Binder design against a DUF3293 domain-containing protein

The target is a DUF3293 domain-containing protein from Idiomarina.

Target sequence: MDKQLMQAYQATNYVIDTQPPVTVRIGQSARALLKSATAIRSLSIITGYNPRSHRVSDAVNAAAHQRLRTAIHAVPGADIMATSVAQDPNQQWPDERGFLVANLSMEALSVLARGFDQHAVVWMPAPEFIAEVVVVDSSIA

Starting minibinder: SPEDWFEDFTENELAAFIVIFLIELASNGGAESISYERVEEILKEMSEESLKKLLRALIRILRRQQ

All structures and outcomes here are computed predictions, and none has been tested by experiment.

1. What happens when the starting binder takes F9A and Y36L together? Predicted binding is greatly reduced. F9, in a binder loop, lies against the target's R67, T70 and A71, while Y36 on helix 3 rests on the target's E107, A108 and V111. The variant cannot be placed with confidence. Shrinking both aromatic side chains probably leaves these patches poorly covered, though their shares of the loss cannot be separated. Neither substitution is kept.

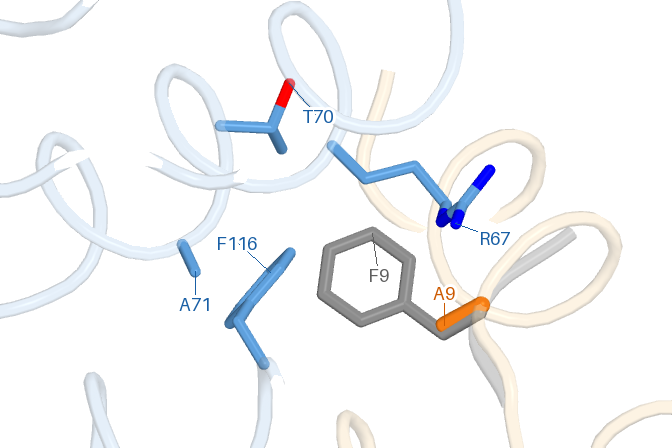
F9A is shown near the target's R67, T70, A71 and F116, with the old side chain in gray, the new one in orange and target residues in blue. These views use one predicted model apiece and draw its polar contacts as dashes; the discussion ignores those that don't recur across predictions.

2. How does F9M fare on its own? It comes out behind the starting design in the prediction, with no reliable binding position. Methionine is hydrophobic, but it is flexible and lacks a flat face. The phenylalanine ring may be better suited to covering the target's T70, A71 and the hydrocarbon stem of R67, and F9 stays.

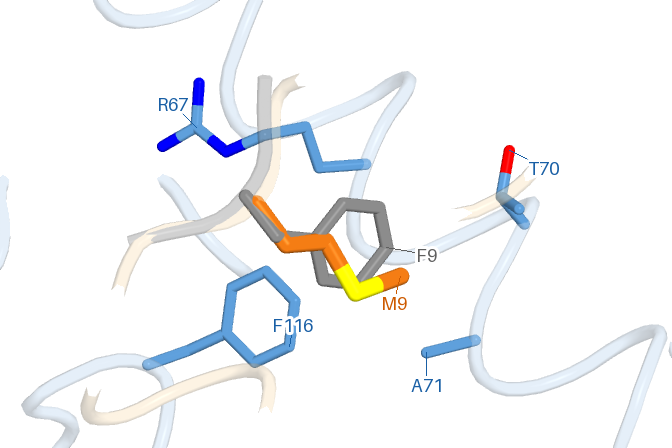
F9M is shown with the target's R67, T70, A71 and F116.

3. What does E13Q do on the binder's helix 2? It reduces predicted binding and is dropped. E13 sits against the target's R67 and F116 and forms a salt bridge with R67. With glutamine, the binder's placement becomes uncertain. Since glutamine is nearly the same size but neutral, the missing negative charge is the likely cause.

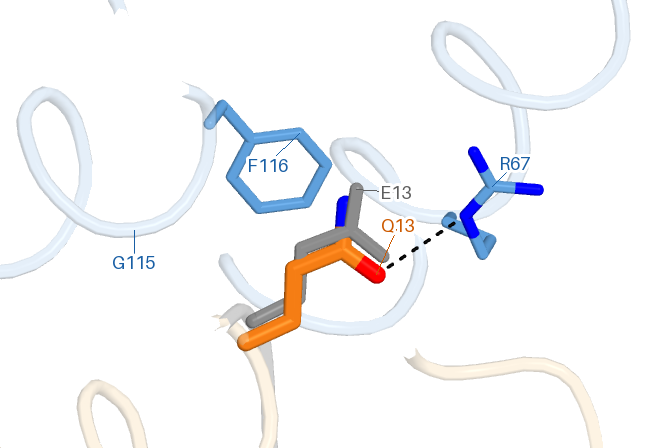
E13Q is shown with the target's R67, G115 and F116.

4. What follows from pairing F17N with V19D, both on helix 2? The pair falls far behind in the prediction and is discarded. F17 covers the target's A71 and A74, and V19 meets the target's V111. No dependable arrangement emerges for the variant. These small nonpolar target side chains offer no hydrogen-bonding partners to asparagine or aspartate, so either substitution could be costly.

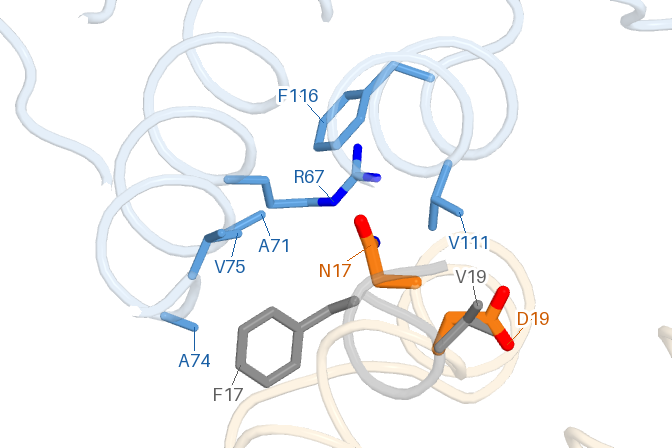
F17N and V19D are shown with the target's R67, A71, A74, V75, V111 and F116.

5. How does the binder respond to F9M combined with E40K? Predicted binding drops sharply, and the starting design stays. Besides removing the loop's ring, this trial reverses the charge of E40 on helix 3, which forms a salt bridge with the target's R114. The resulting complex is too uncertain to interpret. The loss is larger than with F9M alone, suggesting an added cost from putting lysine near a positive arginine.

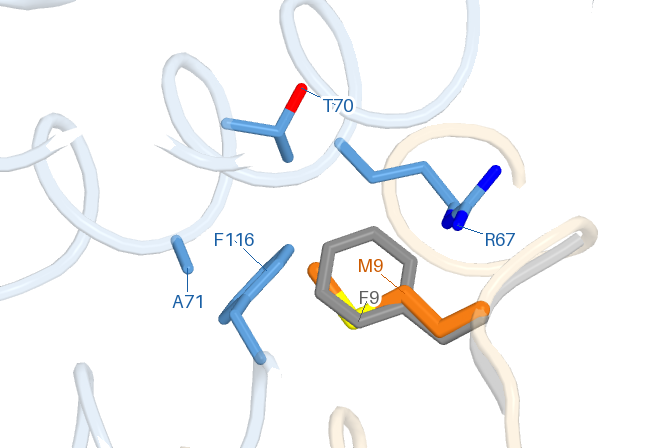
F9M is shown beside the target's R67, T70, A71 and F116.

6. What is the effect of E13Y? The variant comes out far behind in the prediction, lacks a trustworthy position on the target, and is set aside. Tyrosine could in principle stack against the target's R67 or F116, but it cannot make glutamate's salt bridge. Its bulk may also be awkward here, which would explain a larger loss than with glutamine.

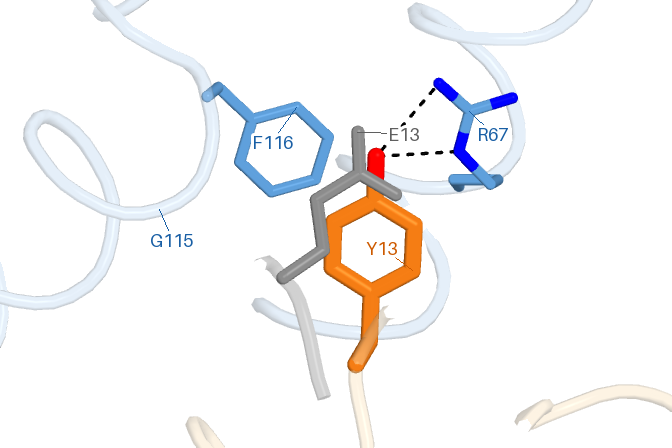
E13Y is shown with the target's R67, G115 and F116.

7. Where do F9M and F17Y together leave the design? They put it far behind in the prediction, with its placement unresolved, so neither is kept. The drop again exceeds that of F9M alone, which suggests that F17Y contributes. Tyrosine adds a polar hydroxyl to the ring that covers the target's A71 and A74, and this nonpolar patch may not accommodate it.

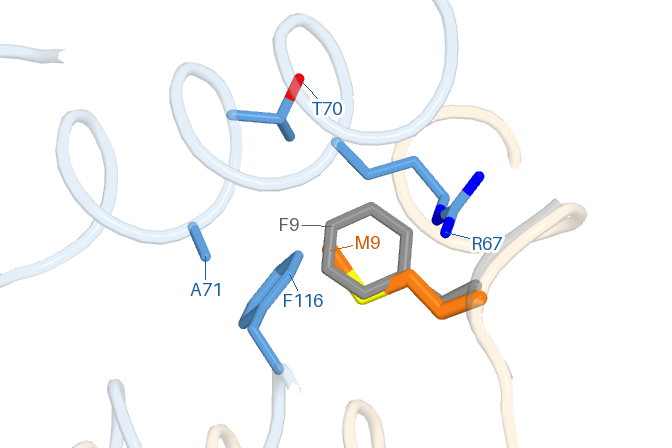
F9M is shown against the target's R67, T70, A71 and F116.

8. What comes of E13D with F21Y, both on helix 2? Predicted binding is much reduced, and the pair is dropped. Before the change, E13 pairs with the target's R67, while F21 only grazes the target's A74 and P76. Afterward, there is no convincing model of the complex. Aspartate keeps the charge but may be too short to reach R67 well, although this trial does not isolate it.

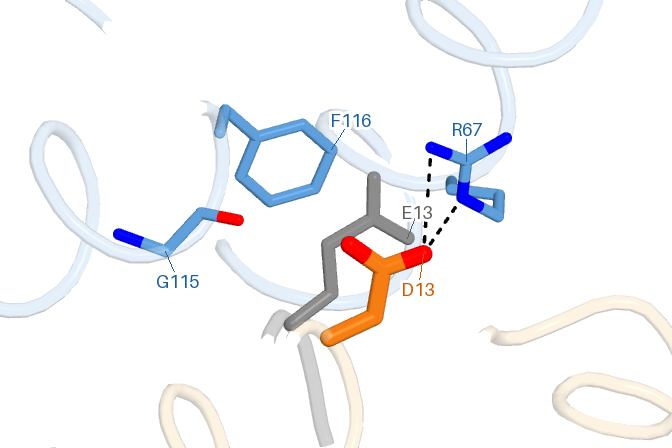
E13D is shown with the target's R67, G115 and F116.

9. And if F21Y is paired with E24Q? Predicted binding is improved. Y21 now rests on the target's loop residues V75 and P76. Further along helix 2, E24 only brushes the target's V75, S105 and A108, whereas Q24 settles against V75, P76, L104 and A108. It also hydrogen-bonds to S105 and to the backbone of P76, N103 and S105. An amide can donate hydrogen bonds as well as accept them, which may suit this exposed backbone better than a carboxylate. The credit belongs to the pair, and both substitutions enter the best design so far.

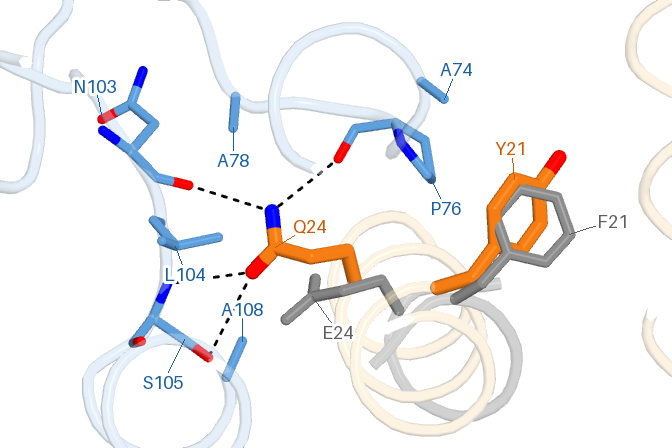
E24Q and F21Y are shown with the target's A74, P76, A78, N103, L104, S105 and A108.

10. How do A16E and F17K perform on helix 2? They come out far behind the best design so far in the prediction and are not kept. A16 touches the target's V111, and F17 at this stage covers the target's A71, A74 and V75. The variant finds no clear place to sit. Each substitution pushes a charge toward a nonpolar surface, where shedding water is probably expensive.

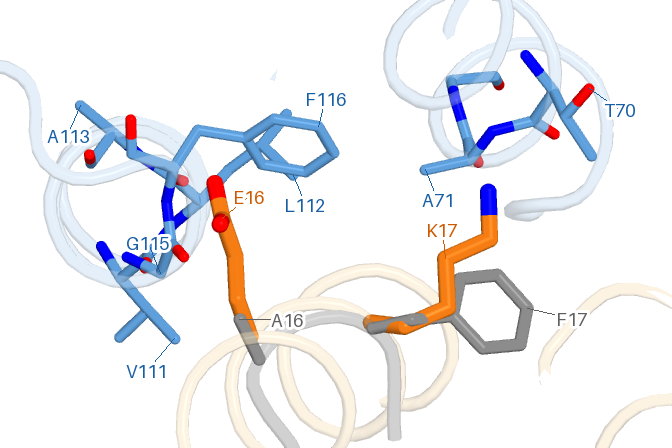
A16E and F17K, with the variant laid onto the earlier design's pose, are shown near the target's T70, A71, I72, V111, L112, A113, G115 and F116.

11. What does L62Y do on the binder's helix 4? Predicted binding is essentially unchanged. L62 makes glancing contact with the target's A74, and Y62 makes similarly light contact with the target's P76. Trading one marginal touch for another seems to matter little, and the best design so far keeps leucine.

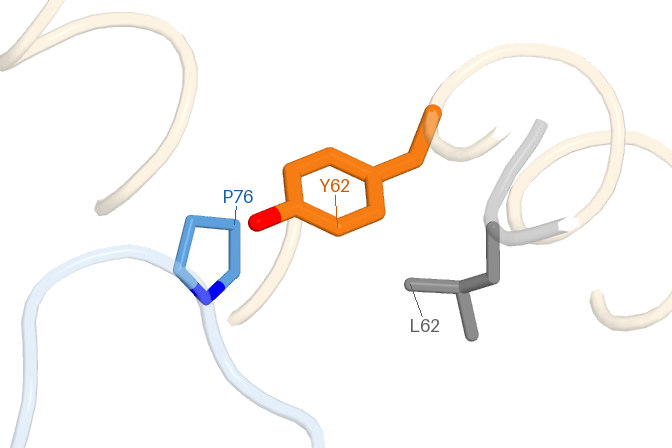
L62Y is shown near the target's P76, with the old binder laid onto the new pose.

12. What happens with E13A and Q24K together? A large loss in predicted binding rules the pair out, and the binder's position becomes doubtful. Alanine cannot make the salt bridge to the target's R67. Lysine replaces the amide that hydrogen-bonds around the target's P76, N103 and S105, and it can only donate such bonds. Either change on helix 2 could account for the result.

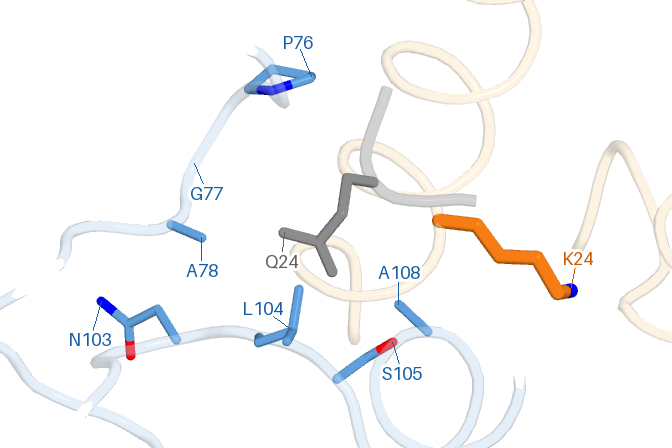
Q24K, with the variant laid onto the earlier design's pose, is shown near the target's P76, G77, A78, N103, L104, S105 and A108.

13. How does the combination of I23V and Y36M fare? It lands far behind in the prediction and is discarded. I23 on helix 2 presses against the target's E107 and A108, but the shorter V23 only skims them and S105. Y36 on helix 3 rests on the target's E107, while M36 makes no consistent contact. Thinner packing along this target helix probably explains the loss, without singling out either substitution.

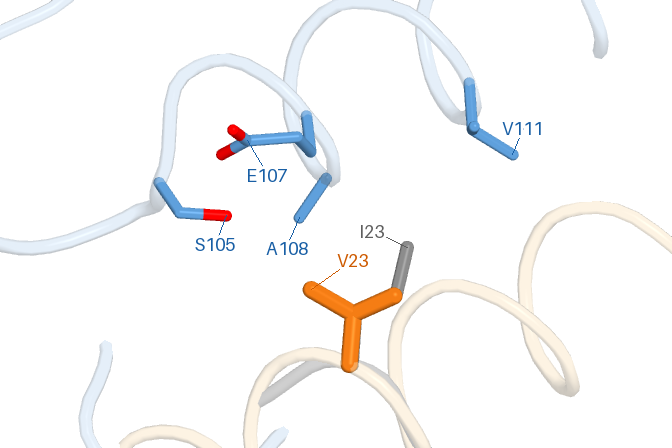
I23V is shown with the target's S105, E107, A108 and V111.

14. What about F9L in the binder's loop? Predicted binding is greatly reduced, so F9 stays. Leucine still meets the target's R67 but gives up T70 and A71. The binder's W5 gains contact with the target's A74, apparently too little to compensate. Together with the methionine result, this suggests that position 9 needs the breadth of a ring as well as hydrophobicity.

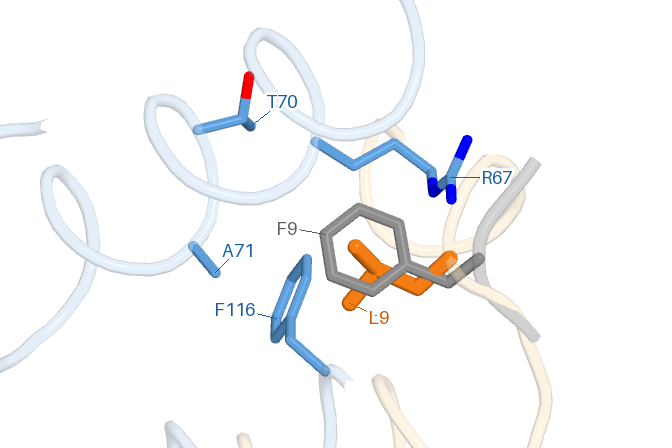
F9L is shown with the target's R67, T70, A71 and F116.

15. What does F17M bring to helix 2? It comes out far ahead in the prediction and joins the best design so far. M17 keeps the target's A71 and A74 but no longer reaches V75. Elsewhere, the binder's W5 gains the target's A74, and the binder's N12 meets the target's G115 and hydrogen-bonds to D117. Meanwhile I23 loses the target's A108, and Q24 loses the target's V75 and its hydrogen bond to the P76 backbone. A flexible side chain that remains nonpolar may let the binder settle differently, though this mix of contacts does not explain so large a gain.

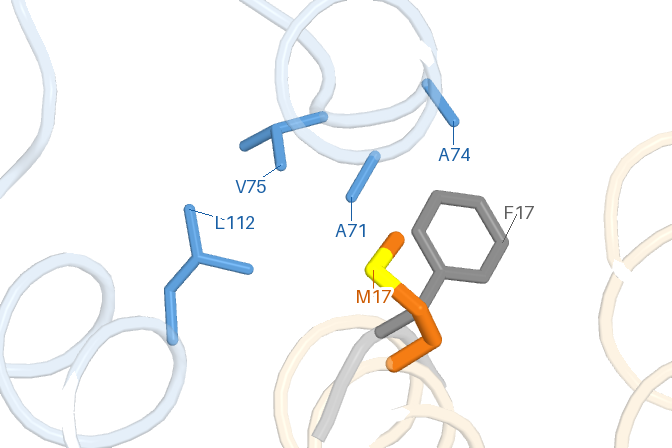
F17M is shown with the target's A71, A74, V75 and L112.

16. What results from V19I together with L62Y? Predicted binding is improved, and both are carried forward. I19 on helix 2 meets the target's V111 as valine does, with a little more nonpolar bulk. L62 has no consistent target contact in the M17 design, whereas Y62 rests on the target's P76, plausibly because aromatic rings pair well with proline. L62Y alone makes little difference in trial 11, but that design still has F17, so the gain cannot be assigned to V19I alone.

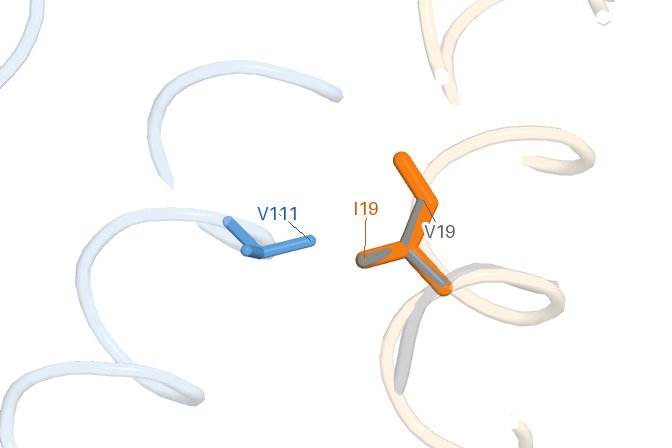
V19I is shown with the target's V111.

The best design overall carries F17M, V19I, F21Y, E24Q and L62Y. It comes out far ahead of the start in the prediction, and its interface is modelled with confidence.

Final sequence: SPEDWFEDFTENELAAMIIIYLIQLASNGGAESISYERVEEILKEMSEESLKKLLRALIRIYRRQQ

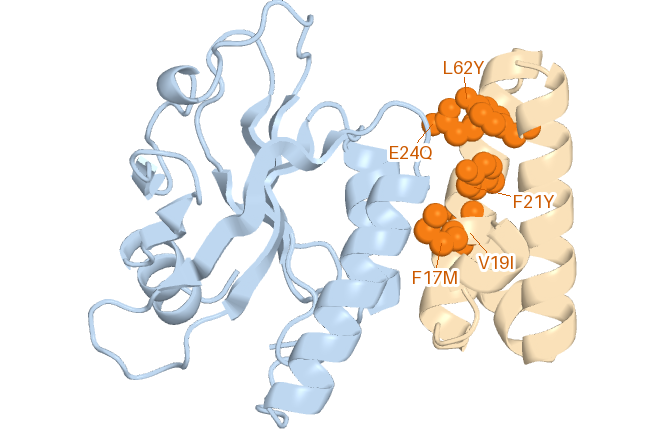
The final complex is shown with the target in pale blue, the binder in pale orange and the side chains that differ from the start as orange spheres.

What does this target want from a binder? The predictions favor a nonpolar center with charged partners beside it. On the binder, that means phenylalanine at 9 over the target's R67, T70 and A71, and methionine at 17 over A71 and A74, with W5 and F6 alongside. The binder's A16, I19 and I20 cover the target's V111, and I20 also reaches V75, A108 and L112. Glutamates at binder positions 13 and 40 pair with the target's R67 and R114.

Around the target's P76, the predictions favor tyrosines at binder positions 21 and 62 and glutamine at 24, each adopted as part of a pair. In the final model all of them rest on P76, and Y21 hydrogen-bonds to the target's A74 backbone, while the earlier hydrogen bonds of Q24 no longer appear.

The predictions disfavor losing the ring at binder position 9 or replacing E13. On the weaker evidence of paired substitutions, they also argue against polar or charged side chains at 16, 17 and 19, lysine at 24 or 40, and smaller side chains at 23 and 36.